Antibody Fv design against a Tol-Pal system-associated acyl-CoA thioesterase

The surface covered by this antibody was mostly β-strand, with adjoining loops, and it mixed acidic and basic side chains with a few nonpolar ones. It belonged to the Tol-Pal system-associated acyl-CoA thioesterase of a gammaproteobacterium. All structures here were computed, and every verdict rested on a prediction about the interface, with no affinity measured.

Target sequence: MSKVHRCRDLDIFVFVEDTDFQGIVYHANYLKYFERARSSCLKDLDISQSEEIAVGKVFIIKTINIEFVKPAKIEDNLVVSSEIEYSSNARLFFHQQIKRKESDDIICSGKVEVCFYDQNKDKPVAFPKKLLKVFKNE

Starting Fv: VH: QVQLVQSGAEVKKPGSSVKVSCKASGYIFTEDKTHWVRQAPGQGLEWMGWIKAGSGTTQYNEKFKGRVTITADKSTSTAYMELSSLRSEDTAVYYCARQGIRTTYWGQGTTVTVSS VL: DIQMTQSPSSLSASVGDRVTITCKASQNIYKLLAWYQQKPGKAPKSLISSGFNLQSGVPSRFSGSGSGTDFTLTISSLQPEDFATYFCQQQFDTRLTFGQGTKVEIK

Modelled complex:
Amino acid sequence: MSKVHRCRDLDIFVFVEDTDFQGIVYHANYLKYFERARSSCLKDLDISQSEEIAVGKVFIIKTINIEFVKPAKIEDNLVVSSEIEYSSNARLFFHQQIKRKESDDIICSGKVEVCFYDQNKDKPVAFPKKLLKVFKNE
Amino acid sequence: QVQLVQSGAEVKKPGSSVKVSCKASGYIFTEDKTHWVRQAPGQGLEWMGWIKAGSGTTQYNEKFKGRVTITADKSTSTAYMELSSLRSEDTAVYYCARQGIRTTYWGQGTTVTVSS
Amino acid sequence: DIQMTQSPSSLSASVGDRVTITCKASQNIYKLLAWYQQKPGKAPKSLISSGFNLQSGVPSRFSGSGSGTDFTLTISSLQPEDFATYFCQQQFDTRLTFGQGTKVEIK
């Protein structure tokens, strides 16, 4: 049985500011698109990162693996798809992909390892219960 | 938790049709593609087509185009595959599958036996 | 369509053996390839997702490697529960294509 949560897709419009002088999205900006999608997913699950930060707890990216397949360009309409794989109460993987909406071309694909960190205790801690309950089979 | 639950086994006569259902849960059914894949006894996996339930858009393997119809009911989160003009070669296990980000998630399979 | 050619079609092996299965794509699919295990009467089970990431609950004796067109599934020390058929599948295109399968049998 898969312990996976499918996030809602996030639409991205490629603005001039996202591109280099050739009109191609700079590679680092794909990571920003991934981040927006992860943040949107957490918000949809009623998880407030600002509230967690206020009590000294933060989501930490441990690793990112990304494959660049095709470039996106100025004024492309992109879709960021995300799903969360449960590994443990202290480790989650976000599987993320960006496609061009019109052609369904894969632009890039990645895996993001995330943990939850308590800055006051200076150690990893279990994710919020609201997040973990998504993976419990009811 | 993603689940795909298929309808039960069927025994059919040559020349008839079969319609297999696939009820999805644990994800946004309308935004993902639902695929149909079959496996004849002792054979490999053969993609038949997909539907995106939200738009109704489909794509078919040319081998089955004209005989296969894939549909979806958004209100019940159920996809359907209908294969017409059945022949003995169509005896197989038919799977529905959700295309995930990095891998495919499978239903339990539906055995369709075509015999006279 | 992206053709996936898998070899060998079958092999005989003993418990403890190292098993290698190869999969070749007809075009560059980068690392967008998945591996499945299938036992008789069961649906395929995902072993390795795109980017050679082991699925949860899959033993570390399974590993994937390769990129572009040439890919390998390795079982480092075969166990009794590993006798099954293995498939590769490209994740590059929405038109799914699969290797024809490799049956791993007891010697």

Antibody residues carry H: or L: for the heavy or light chain, and target residues have no prefix. Numbering is sequential along each chain.

In the starting model, CDR-H3 lay against the strands bearing E83 and H95. CDR-H1 formed salt bridges with R6, R8 and D104, while the light chain reached V69, I106 and K111. Each variant was built on the running best and compared with it, beginning with this design.

1. H:I28R + H:D32Y, both in CDR-H1, lowered predicted affinity. H:I28 had only grazed R8, whereas H:D32 had formed a salt bridge with R6. Removing an acid and adding a base near these arginines may have been unfavorable, but no reliable pose emerged and the effects could not be separated.

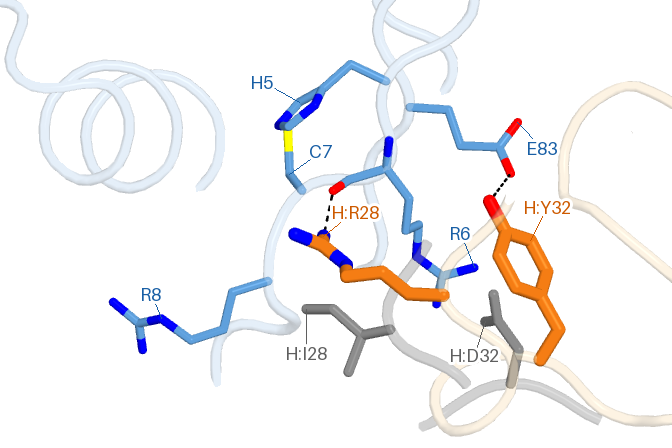
H:D32Y + H:I28R near R6 and R8, with old side chains in gray, new ones in orange and target residues in blue. Only one of the repeated predictions is pictured each time, with dashes for its possible hydrogen bonds; the text counts only contacts that most of the models share.

2. H:I101T, in CDR-H3, was expected to reduce affinity. The isoleucine had packed against S81, E83, H95 and Q96, with a backbone hydrogen bond to E83. The model could not place the variant confidently, suggesting that the smaller, more polar threonine filled this spot poorly.

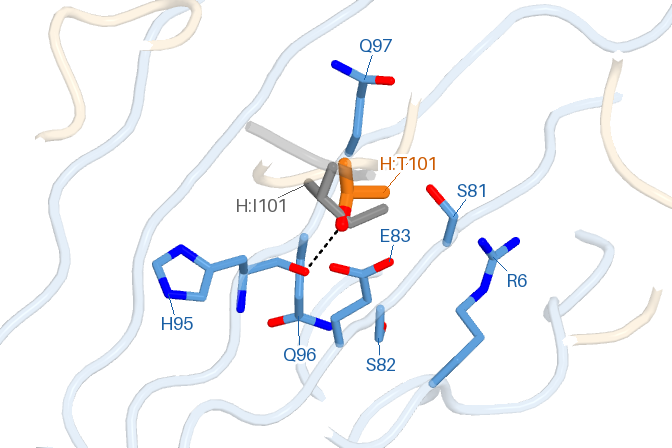
H:I101T with S81, E83, H95 and Q96.

3. H:D32Q + L:N53Q made binding less likely, by the model. The CDR-H1 mutation removed the charge paired with R6, and the CDR-L2 mutation lengthened a side chain that had hydrogen-bonded to K111. With no trustworthy pose, either could have been responsible.

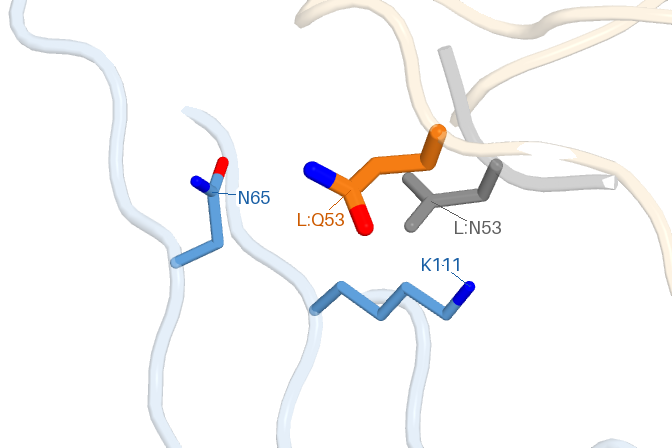
L:N53Q with N65 and K111.

4. With H:D32S alone, predicted affinity decreased. Serine could not replace the charge pairing with R6, and the pose was again uncertain. This isolated mutation pointed to the aspartate as an anchor, and the starting design remained the running best.

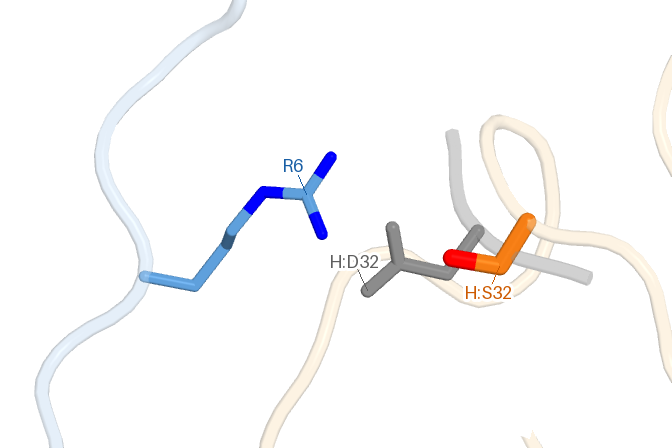
H:D32S with R6.

5. H:Y27A, in CDR-H1, was expected to enhance affinity and became the running best. The tyrosine had only brushed R6, and alanine made no lasting target contact. Elsewhere, H:K52 gained a salt bridge to D104, while E83 lost its salt bridge with H:R98 and its hydrogen bond with the H:I101 backbone. The benefit was probably indirect, perhaps from letting the loop settle differently.

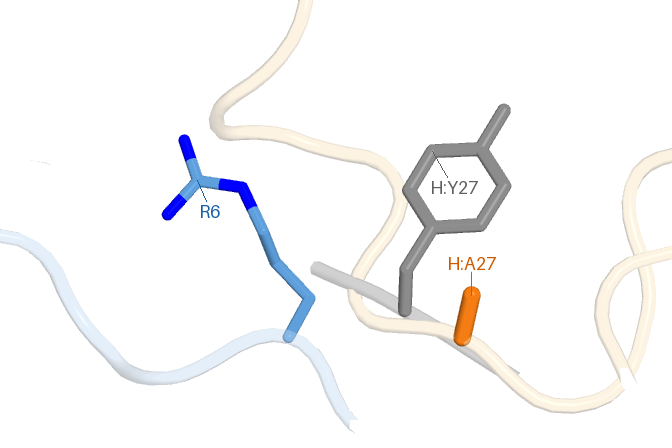
H:Y27A with R6.

6. L:L32F, in CDR-L1, left predicted affinity about the same. Phenylalanine kept the leucine's packing on V69 and I106 and also reached S109. Hydrogen bonds appeared elsewhere, while L:F92 lost contact with K70. Either hydrophobic side chain seemed adequate, and leucine stayed.

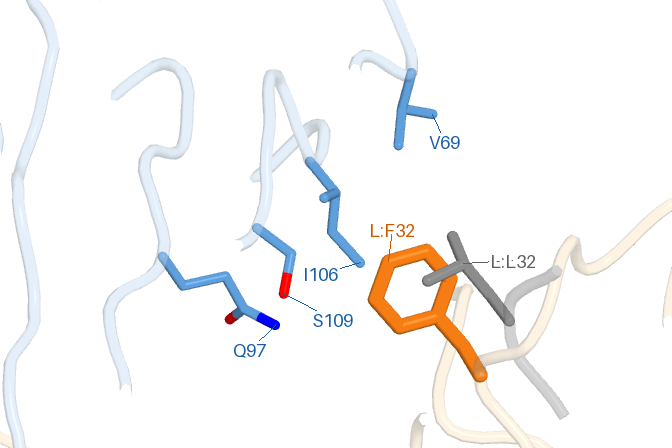
L:L32F with V69, I106 and S109.

7. For H:R102I + L:N53F, predicted affinity was far higher. In CDR-H3, isoleucine kept the arginine's backbone hydrogen bond to E83 and packing on E85 and H95, adding packing on V4 and E83. In CDR-L2, phenylalanine lay against H95 and K111, where asparagine had by then made little contact. H:I101 also regained its backbone bond to E83 and packed on Q97. Better nonpolar coverage around H95 was a plausible cause, though neither mutation was tested alone. Both were carried forward.

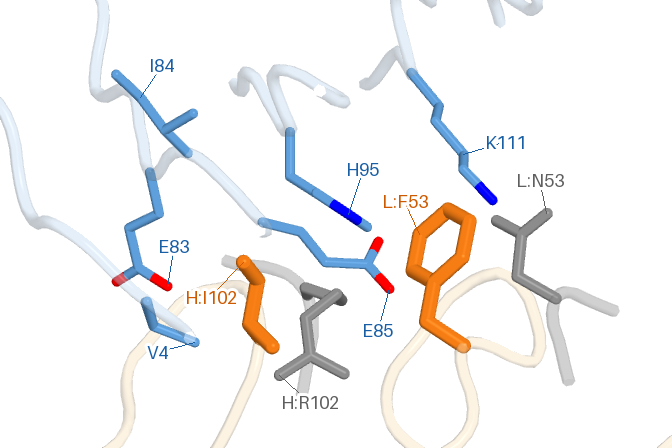
H:R102I + L:N53F with V4, E83, E85, H95 and K111.

8. L:F53H + L:T94N produced no clear change in predicted affinity. Histidine still packed on H95 and formed hydrogen bonds with E85 and K111, so a polar ring appeared workable here. In CDR-L3, asparagine only skimmed S103 and D104, much as threonine had skimmed D104. Neither was kept.

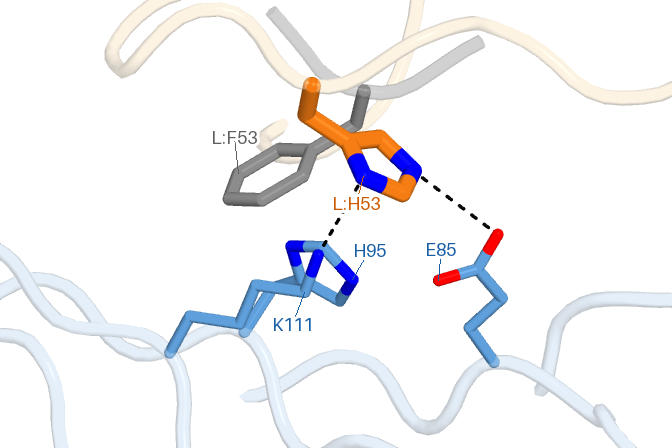
L:F53H with E85, H95 and K111.

9. L:T94V also left predicted affinity essentially level and was not adopted. Valine packed on D104 more than threonine had, while L:S56 lost its contact with K3. A nonpolar group against an aspartate may have offered little to gain.

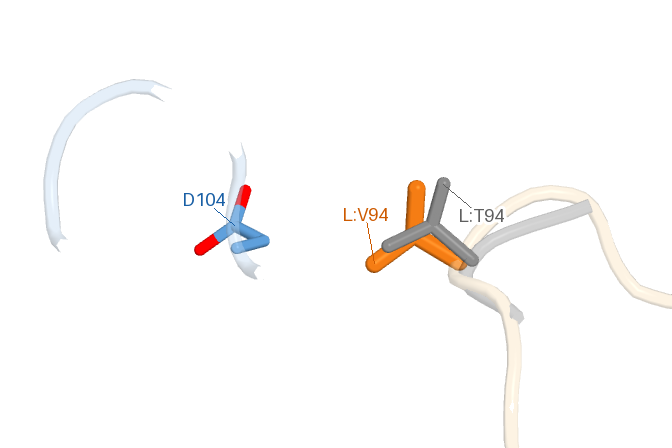
L:T94V with D104.

10. After H:I102D, predicted affinity was lower. Aspartate packed on and hydrogen-bonded to H95, but gave up the isoleucine's contacts with V4, E83 and E85. The pose shifted, and H:K52 lost its salt bridge to D104. A short, charged side chain probably suited neither the nonpolar V4 nor the nearby glutamates.

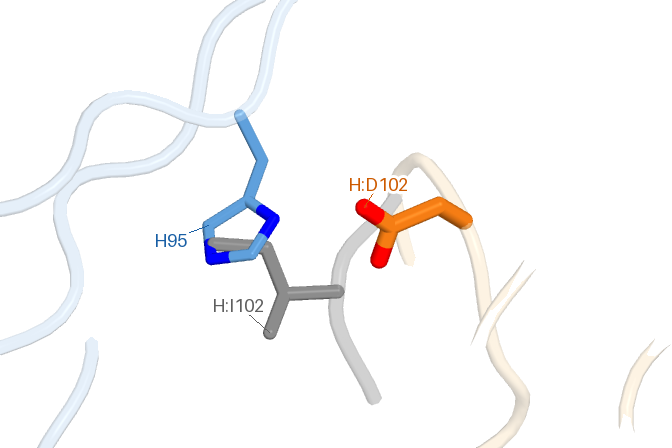
H:I102D with H95, the old binder laid onto the new pose.

11. The model rated H:D32N + L:Y30L less likely to bind. Asparagine, similar in shape to aspartate but neutral, made only a glancing contact with R6 in place of the salt bridge. In CDR-L1, leucine still packed on V69 but lost the tyrosine's packing on E67 and hydrogen bond to the V69 backbone. The result fitted the earlier replacements of H:D32, although both mutations could have contributed.

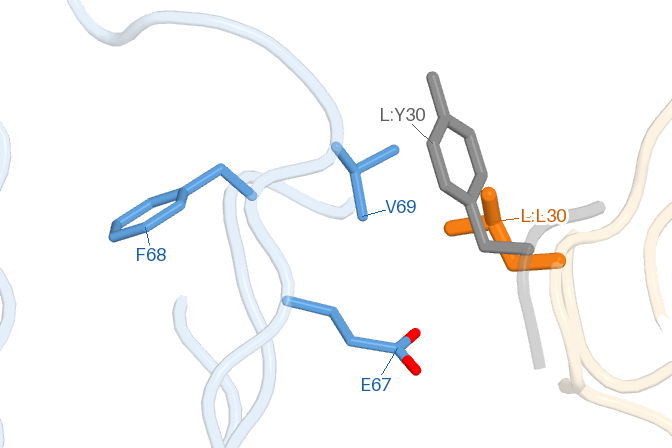
L:Y30L with E67, F68 and V69.

12. H:K33R, in CDR-H1, was expected to reduce affinity. Arginine preserved the salt bridge to D104, added packing there, and sat near the like-charged K99 just as lysine had. These contacts did not explain the decline, though H:F29 lost its packing on R6, perhaps because the larger group disturbed the loop.

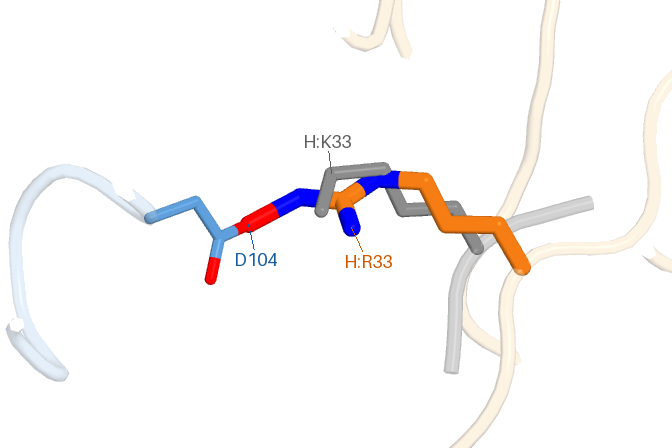
H:K33R with D104.

13. With H:T103S, in CDR-H3, predicted affinity increased, giving a new running best. Threonine had scarcely reached E83, whereas serine hydrogen-bonded to it through both backbone and side chain. Dropping the methyl group may have let the hydroxyl approach more easily. Nearby packing rearranged, with L:F53 gaining V4 and losing H95.

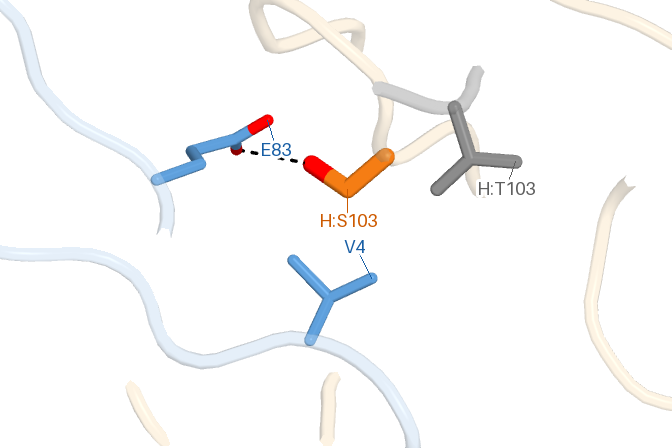
H:T103S with V4 and E83.

14. H:A27Y + H:E31N lowered predicted affinity. Neither alanine nor tyrosine at H:27 held a target contact. H:E31 no longer had one either, and asparagine only brushed the stretch from R6 to D9. H:F29 lost its packing on R6 and R8, suggesting a rearranged CDR-H1.

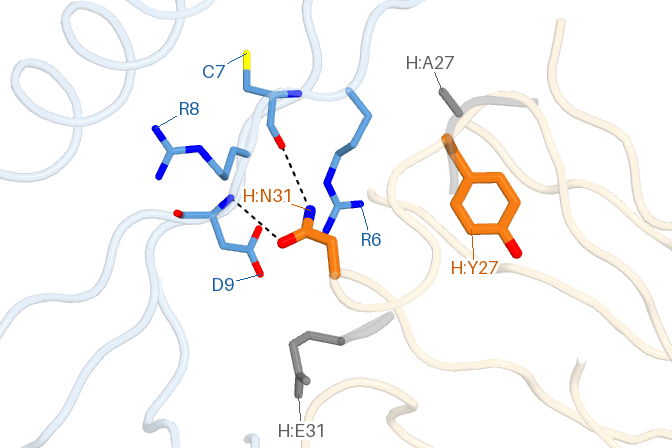
H:E31N + H:A27Y with R6, C7, R8 and D9.

15. H:A27Y by itself was far less likely to bind, by the model. The tyrosine again made no steady target contact, and H:F29 again came away from R6 and R8. The return of the salt bridge between H:R98 and E83 evidently did not compensate. Bulk at H:27 thus seemed to act through the loop, and H:E31N may have softened its cost in the previous variant.

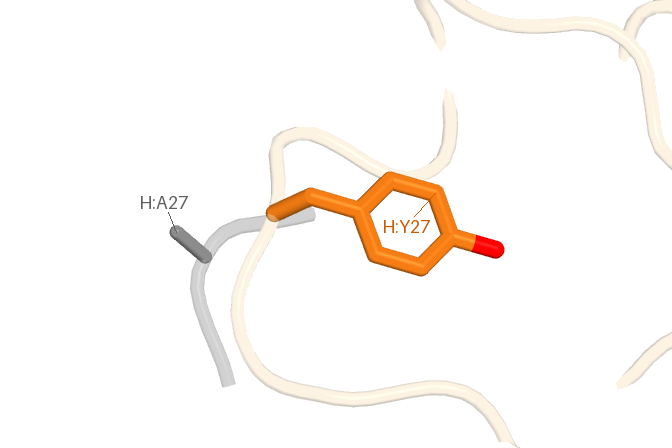
H:A27Y, with no target residue close enough to be drawn.

16. Predicted affinity decreased with H:G100E, in CDR-H3. Glycine had made only slight contact with E83. Glutamate gained a salt bridge to R6 but brought its negative charge close to E83, and H:F29 lost its packing on R6 and R8. Repulsion and crowding probably outweighed the new ion pair.

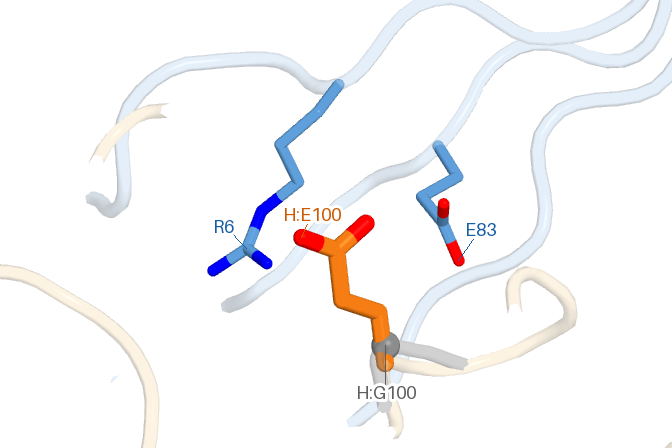
H:G100E with R6 and E83.

17. H:T57K, in CDR-H2, made no appreciable difference to predicted affinity and was not kept. Lysine reached the backbone of the target's E102 with a hydrogen bond, where threonine had no stable contact. Such a bond from a flexible side chain at the rim may have been worth little.

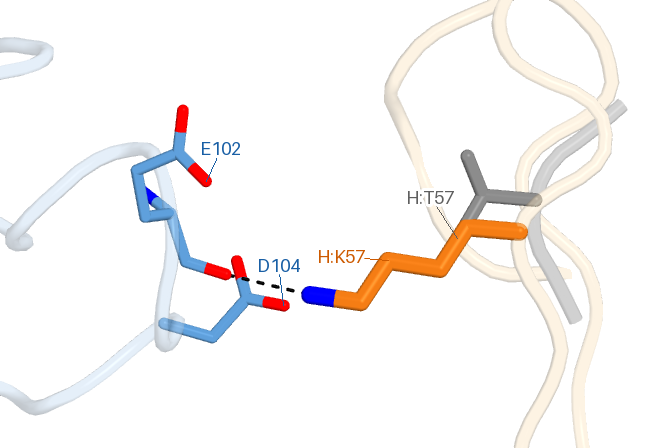
H:T57K with E102 and D104.

The best design overall was variant 13, carrying H:Y27A + H:R102I + H:T103S + L:N53F. Its interface was confidently modelled, and its predicted affinity was far higher than that of the starting design.

Final Fv: VH: QVQLVQSGAEVKKPGSSVKVSCKASGAIFTEDKTHWVRQAPGQGLEWMGWIKAGSGTTQYNEKFKGRVTITADKSTSTAYMELSSLRSEDTAVYYCARQGIISTYWGQGTTVTVSS VL: DIQMTQSPSSLSASVGDRVTITCKASQNIYKLLAWYQQKPGKAPKSLISSGFFLQSGVPSRFSGSGSGTDFTLTISSLQPEDFATYFCQQQFDTRLTFGQGTKVEIK

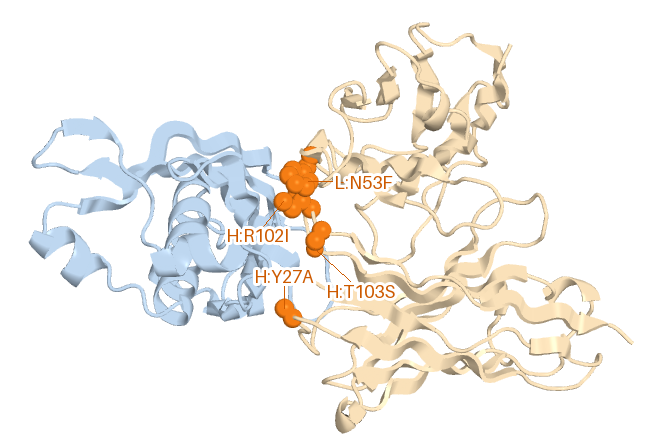
The final complex, with the target in pale blue, the binder in pale orange and side chains that differ from the start as orange spheres.

On this target, the predictions favored a CDR-H3 that combined nonpolar packing with hydrogen bonds to E83. H:I101 and H:I102 covered the patch formed by V4, S81, H95 and Q97, their backbones bonded to E83, and the small hydroxyl side chain of H:S103 engaged the same glutamate. Beside them, a ring suited L:53, with phenylalanine retained and histidine apparently tolerated. L:Y30 and L:F92 packed on V69, while L:32 accepted leucine or phenylalanine.

Around that core, the predictions favored aspartate at H:32 facing R6 and lysine at H:33 facing D104, which H:K52 also engaged. They preferred alanine to tyrosine at H:27, plausibly because it let H:F29 rest on R6 and R8. The changes to avoid, by the model, were neutralizing H:D32, restoring bulk at H:27, swapping H:K33 for arginine, putting threonine at H:101, and placing an acid at H:100 or H:102 near the target's glutamates. Extra rim contacts from H:57 or L:94 brought no predicted gain.